The starting design was a 66-residue helical minibinder set against a cytochrome c family protein from Gemmatimonadaceae.

Target sequence: MRTTLALLLLVAAPLHAQHHHADTAFASMQARGKTAMGVDQYASSHRFDTLADGGRIALVSGRDDSAAVAAIRTHFRTIAAAFARGDFATPGFVHDGPVPGTRVMAEKRSAITYEARDLPRGGELRIRTGDPEARKAIAEFLAFQRREHRSGGRRDD

Starting binder: DLALLFDFAREVARELIRAGGRPPQPEDLTDEEKRRQWDRVLARRGEPPQPSMSAADGALEAFFAF

Backbone model:
Amino acid sequence: MRTTLALLLLVAAPLHAQHHHADTAFASMQARGKTAMGVDQYASSHRFDTLADGGRIALVSGRDDSAAVAAIRTHFRTIAAAFARGDFATPGFVHDGPVPGTRVMAEKRSAITYEARDLPRGGELRIRTGDPEARKAIAEFLAFQRREHRSGGRRDD
Amino acid sequence: DLALLFDFAREVARELIRAGGRPPQPEDLTDEEKRRQWDRVLARRGEPPQPSMSAADGALEAFFAF
């Protein structure tokens, strides 16, 4: 732990990184970002898509910052390997409790594939299954994540 | 080493959750607050402050993505 920041100096570059629609400040920033696209480039994209055969989590940086993008891609690979083993400790830590769907996803892990893929300025975790119960659990997990990442940072009532 | 970066990101995440009572979204934090919490974790570990937050902020964003 003592030397992580020395390694940061070897890979580091300046940082980036955004989202909720119902929040007044958040909604305004997002609308201005889309309206003033050539002026405001600080809009990352974070998506939790439920798909017919499983799902997809994507995180794309709003800037071309190679050190930040490398960190995103590495984390997606780490998460893909962890989820494949049935290890959901990271979402459990981030959300301070059990995360819906993850027990079934762990139990049915042999029927699920997780693939980390690079995107131009980010990463994607593609989740595939042919098992109907796993697919339902994945949909529950992704719906929870959409709610948490929209409501967890809200500054309104 | 990116693995050690994520060990520090986990510690910063713990401090932010403790302060706010729930996981923050990256857009909820100013650059100043992120730098402050990161510097606190560094100081606790006896590490010097870093001039660039680029990889650190990528790691925090990625960590809170899940």

All structures and effects on binding described here came from a prediction model, not from laboratory experiments.

The binder met the target mainly through its first and third helices. On the first, L2 and F6 lay against target A71, T74 and H75, while R10, R14 and I17 gathered around target F93. On the third, S54 and E61 made hydrogen bonds, and A62 through A65 supplied nonpolar contacts. The terminal F66 sat in a largely hydrophobic pocket formed by target I57, H75, F76, I79 and F83. This design was the first running best. Below, residues belong to the binder unless marked as the target's.

## Design 1: D28P and F66I

With D28P and F66I, predicted binding was weaker. D28, in a loop, had no steady partner, whereas F66 had occupied the pocket and hydrogen-bonded through its backbone to target H95 and Q145. The variant could not be placed reliably. Losing the aromatic ring is the likelier cause, though proline may also have strained the loop.

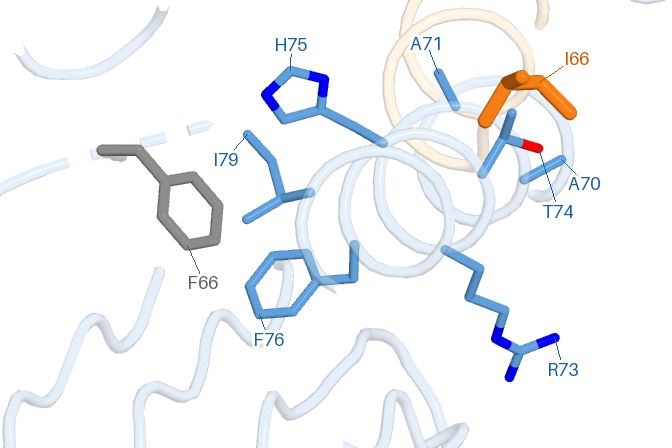
F66I, overlaid on the earlier pose near target H75, F76 and I79, with the old side chain gray, the new one orange and target residues blue. The close-ups each come from a single predicted structure, whose polar contacts are dashed; the text goes by what most predictions agree on, which may be fewer bonds.

## Design 2: L4A, S54Q and A59G

The combination of L4A, S54Q and A59G ranked far worse. S54 had hydrogen-bonded to target D65, A59 had grazed target A71, and L4 had made no lasting contact. No dependable pose emerged. Glutamine may have been too long for serine's bond, or glycine may have loosened the third helix.

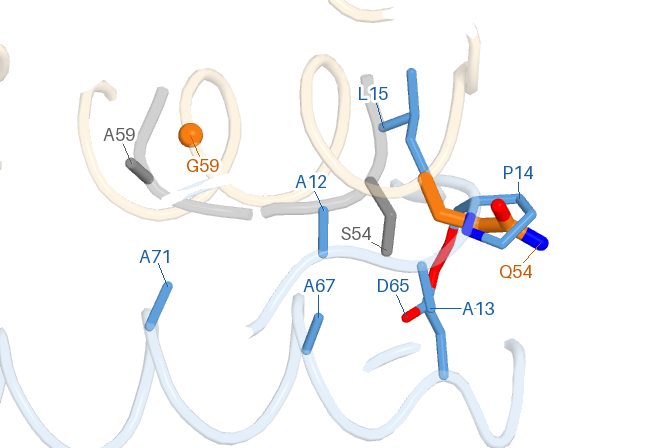
S54Q and A59G, superimposed on the earlier pose beside target D65, A67 and A71.

## Design 3: Q25R

The single swap Q25R improved the modelled interface and gave a new running best. In its loop, Q25 had hydrogen-bonded to target H149 and the backbone of target E148, while arginine only brushed target R150. The binder shifted, P23 left target H95, and A62 lost its backbone bond to target H75. These contacts do not explain the gain.

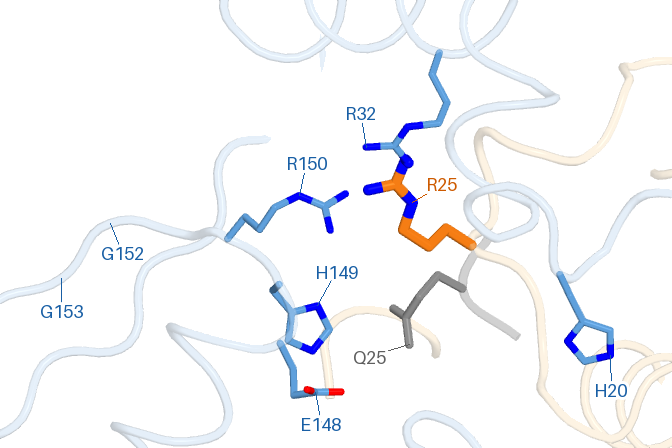
Q25R with target E148, H149 and R150.

## Design 4: A19V, E33R and A65Y

Predicted affinity was much lower after A19V, E33R and A65Y. Of the original residues, only A65 had steadily touched the target, at H46, and the new pose was uncertain. A tyrosine ring may not have fitted where a methyl group had sat, but the other swaps could have contributed.

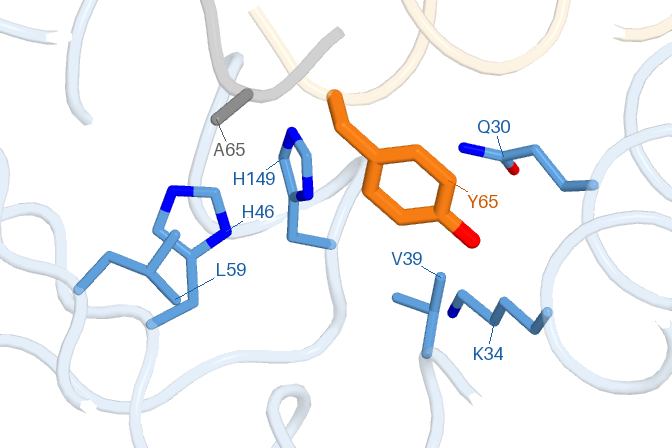
A65Y among target H46, L59 and H149.

## Design 5: D31E

D31E left predicted binding about the same and was not kept. This swap in the second helix preserved the charge and added a methylene, and neither acid engaged the target consistently. The pose moved, bringing P23 against target E148 to no evident advantage.

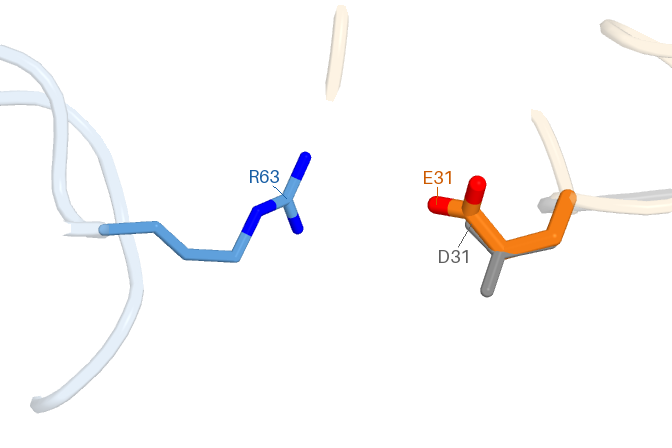
D31E near target R63, with the old binder overlaid on the new pose.

## Design 6: G58A and F66I

Together, G58A and F66I were predicted to destabilize the complex. G58 had skimmed target A68, A71 and I72, and F66 had filled its pocket. The variant's placement was unreliable. F66I had now appeared in two losing designs, which cast suspicion on it without isolating it.

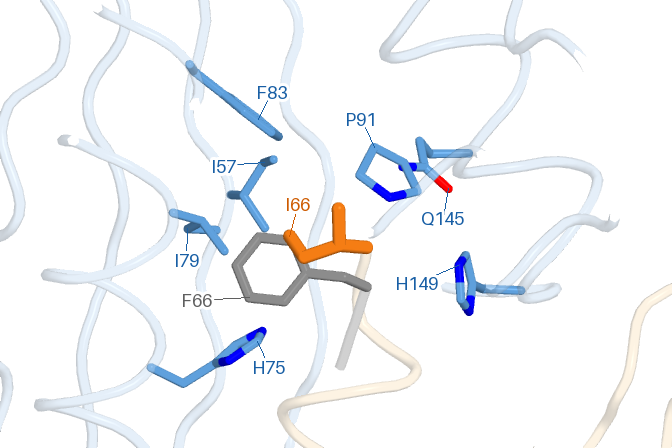
F66I with target I57, H75, I79 and F83.

## Design 7: D28F

D28F ranked about level with the running best, which stayed in place. Aspartate had only grazed target R32, whereas phenylalanine rested on target M29 and G33, and R25 gained a hydrogen bond to the backbone of target H149. Extra contact from this loop apparently counted for little.

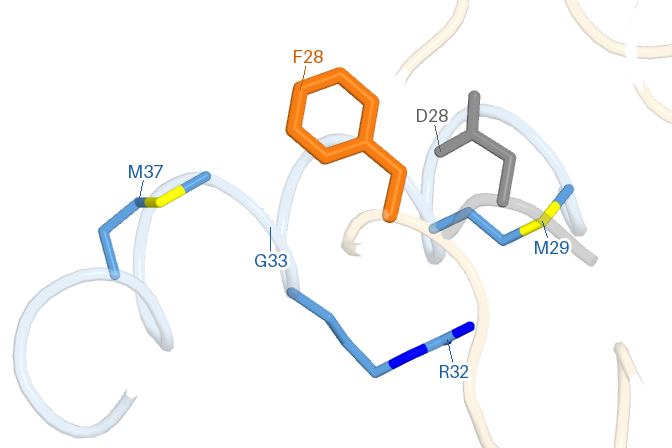
D28F beside target M29, R32 and G33.

## Design 8: I17K and E61Y

Predicted binding was stronger with I17K and E61Y, and both were carried forward. I17 had leaned on target F93. Lysine, with its long reach and positive tip, hydrogen-bonded to that residue's backbone and formed a salt bridge with target D96. E61 had bonded to target S44 and lain against target L59, but tyrosine kept only a faint touch on the latter. As the pose shifted, P24 met target V94. The new charge pair is a plausible source of the gain, though neither swap was tested alone.

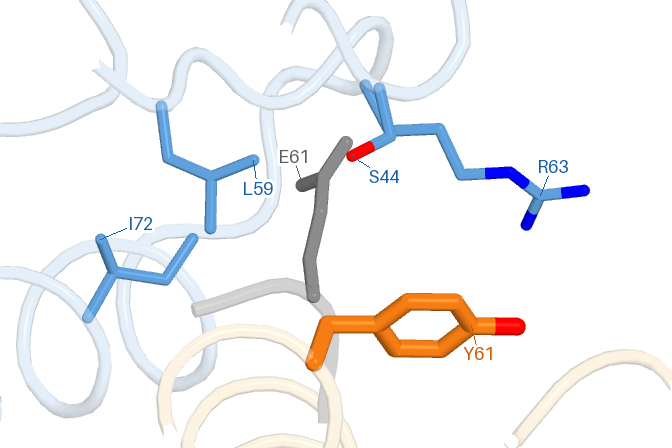
E61Y with target S44, L59, R63 and I72.

## Design 9: A55M, G58K and A62L

The modelled interface deteriorated sharply with A55M, G58K and A62L. All three small residues had faced a target helix: A55 at target A67, G58 lightly at target A68, A71 and I72, and A62 at target I72 and H75. The variant found no convincing pose. Small side chains let helices approach closely, so the added bulk probably held them apart.

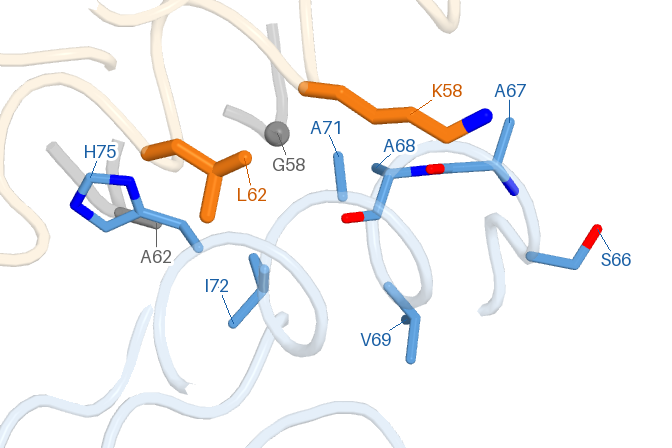
A62L and G58K, laid over the earlier pose near target A68, A71, I72 and H75.

## Design 10: R14G, K17R and A62D

R14G, K17R and A62D gave far weaker predicted binding. R14 had lightly touched target F93, K17 had paired with target D96, and A62 had nestled against target I72 and H75. The new contacts could not be trusted. Arginine preserved the charge at 17, so likelier culprits are a buried acid at 62 or a helix-weakening glycine at 14.

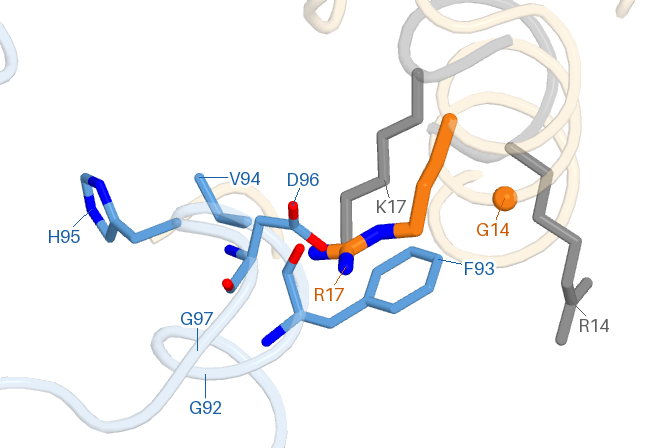
K17R and R14G, overlaid on the earlier pose beside target F93 and D96.

## Design 11: F6D and R25A

The design carrying F6D and R25A ranked much worse. F6 had covered target H75 and T78, and aspartate held on to neither. Position 25 had no steady partner before or after. Elsewhere, R22 and P24 left target D96 and V94, while E27 reached target V39 and the F64 backbone bonded to target H149. Losing the ring's packing probably mattered, but design 3 showed that position 25 could count without obvious contacts.

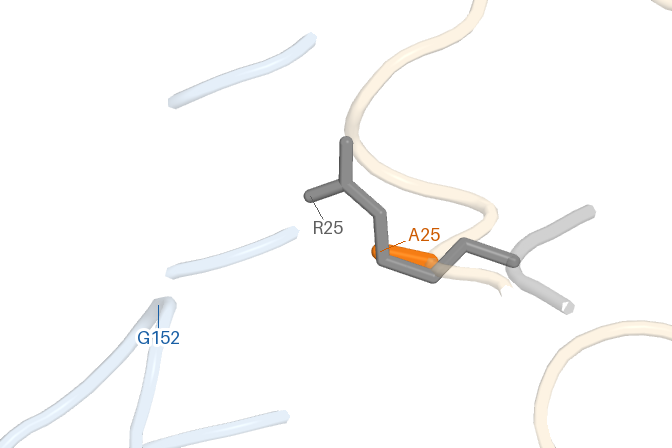
R25A near target G152.

## Design 12: A65L

On its own, A65L lowered predicted affinity greatly. Alanine had sat against target H46 and hydrogen-bonded to it through the backbone, whereas the leucine variant could not be positioned with confidence. The larger side chain may have lacked room in this binder, which carried Y61 one helical turn away.

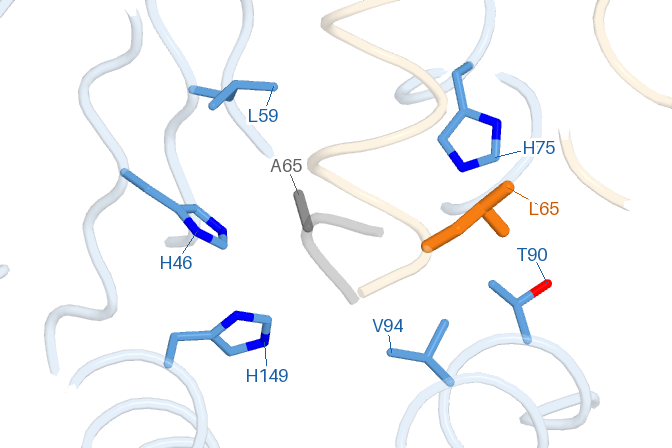
A65L, superimposed on the earlier pose among target H46, L59 and H149.

## Design 13: A62P and F66Y

A62P and F66Y were predicted to destabilize the complex severely. A62 had rested on target I72 and H75, with F66 in the neighbouring pocket, and no reliable arrangement replaced this one. Proline lacks the backbone NH that a helix needs, and tyrosine brings a hydroxyl into mostly nonpolar surroundings. Either could account for the loss.

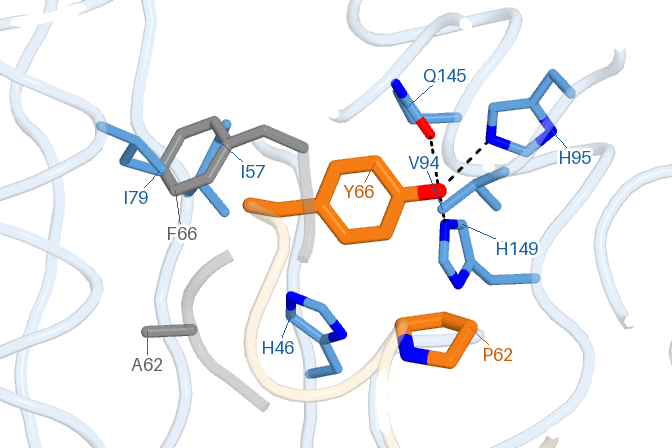
F66Y and A62P with target I57, I79, H95 and Q145.

## Design 14: E27S, Y61E and A65L

With E27S, Y61E and A65L, predicted affinity was higher, and this became the running best. The restored E61 regained its hydrogen bond to target S44 and its packing on target L59. Where alanine had reached only target H46, L65 spread across target strand residues H46, F48, I57 and L59, and its backbone now bonded to target H149. Position 27 had no steady contact in either form. L2 moved from target T74 to T78 and F64 met target F93, while F6 left target H75 and K17 lost its bond to the target F93 backbone.

The same leucine had fared badly in design 12, so its effect depended on its companions. Positions 61 and 65 both approached target L59, suggesting that tyrosine and leucine had competed for space, although a role for E27S cannot be excluded.

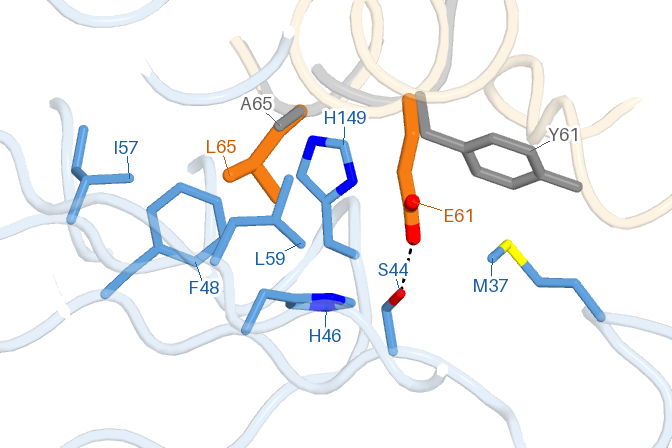
A65L and Y61E with target S44, H46, F48, I57 and L59.

## Design 15: D31Y, A62H and F64Q

Predicted binding became much weaker with D31Y, A62H and F64Q. D31 had no regular partner, A62 had fitted against target I72 and H75, and F64 had covered target F93 and V94. The resulting pose was doubtful. Histidine may have crowded the target helix, and glutamine would be a poor substitute for a ring on a nonpolar patch.

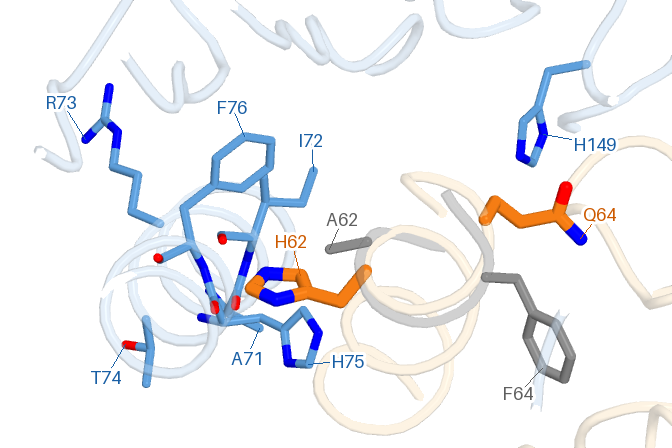
A62H and F64Q, laid over the earlier pose near target I72, H75 and H149.

## Design 16: F66I

F66I alone ranked far worse. Isoleucine still touched target I57, I79 and F83 and kept the backbone bond to target Q145, but it lost the packing on target H75 and F76 and the bond to target H95. Here the swap was isolated. Hydrophobicity was apparently not enough, and the pocket seemed to need the reach and flat shape of phenylalanine.

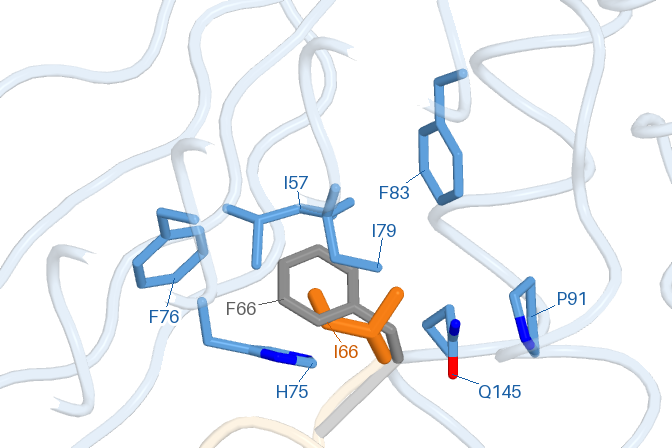
F66I among target I57, H75, F76, I79 and F83.

## Design 17: L2S

After L2S, the modelled interface deteriorated. Leucine had lain against target T78, whereas serine merely brushed target T74. The binder shifted, restoring the K17 bond to the target F93 backbone but taking E61 off target L59 and F64 off target F93. Leucine may have steadied the whole pose from the tip of the first helix.

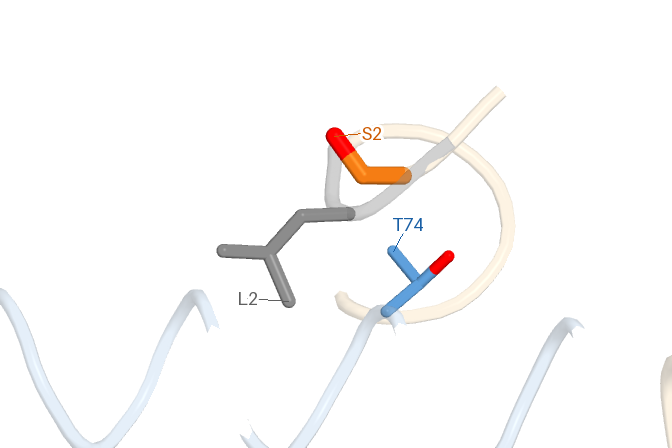
L2S near target T74, with the old binder superimposed on the new pose.

## Design 18: S54A, G58A and F66I

S54A, G58A and F66I brought far lower predicted affinity. A54 touched target D65 but lacked serine's hydrogen bond, and A58 pressed on target A68 and I72, which glycine had only skimmed. I66 gained target P91 but again missed target H75 and F76. In the shifted pose, L2 traded target T78 for A71 and T74, F6 regained target H75, and R10 and F64 left target F93. Given design 16, F66I could suffice to explain the loss.

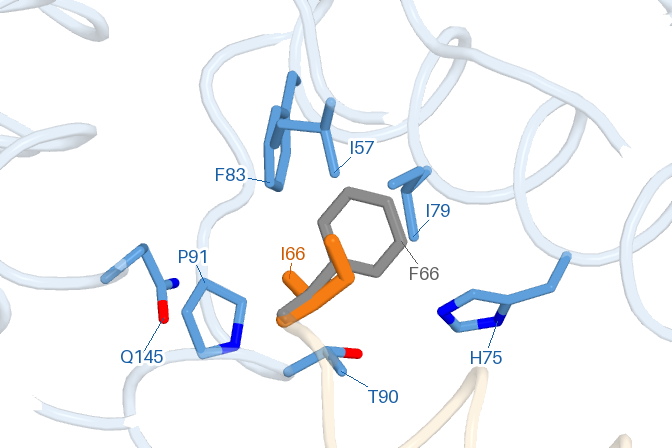
F66I with target I57, I79, F83 and P91.

## Design 19: E61I

E61I was predicted to destabilize the complex markedly. Isoleucine kept contact with target L59 and added target Y42, but could not hydrogen-bond to target S44. The first helix resettled on target A71, T74 and H75, as L2 left target T78 and F64 left target F93. The missing bond may be only part of the reason, since Y61 also lacked it in an improved design. Isoleucine's branching near the backbone may also have fitted poorly beside L65.

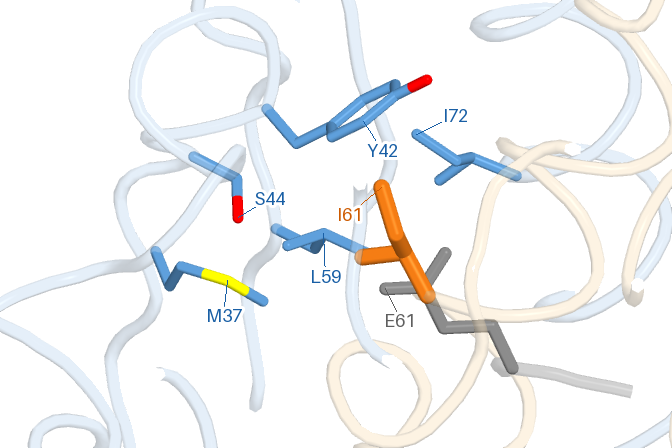
E61I beside target Y42, S44 and L59.

## The final design

Design 14 was the best overall and ranked far better than the start. It carried I17K, Q25R, E27S and A65L, with position 61 back at glutamate.

Final binder: DLALLFDFAREVARELKRAGGRPPRPSDLTDEEKRRQWDRVLARRGEPPQPSMSAADGALEAFFLF

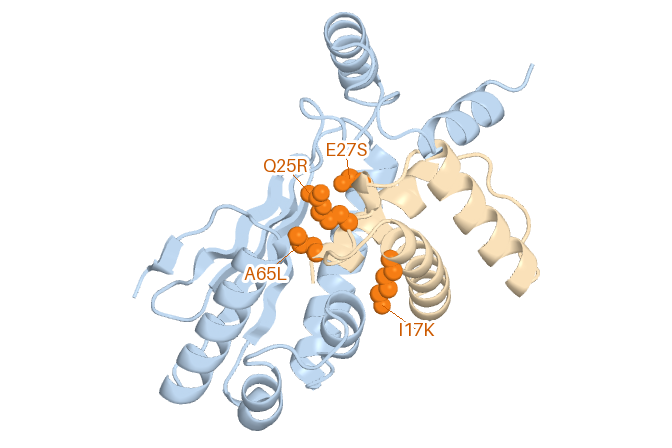
The whole final complex, with the target pale blue, the binder pale orange and side chains that differ from the start as orange spheres.

The predictions favor a binder anchored by its C-terminal end. They prefer phenylalanine at 66, in the pocket of target I57, H75, F76, I79 and F83. Leucine at 65 suits the target's strands when accompanied by glutamate at 61, which bonds to target S44. F63 and F64 cover target F93 and V94, and S54 bonds to target D65, though none was tested alone. On the first helix, the models favor leucine at 2 against target T78 and, less certainly, an aromatic ring at 6 and lysine at 17 opposite target D96. Arginine is preferred to glutamine at 25, for reasons the contacts leave open.

The predictions argue against isoleucine at 61 or 66, serine at 2, and probably tyrosine at 61 alongside leucine at 65. They also suggest keeping positions 55, 58 and especially 62 small where they face the target helix. Every design that put bulk, charge or proline at 62 ranked far worse, although each carried other swaps too.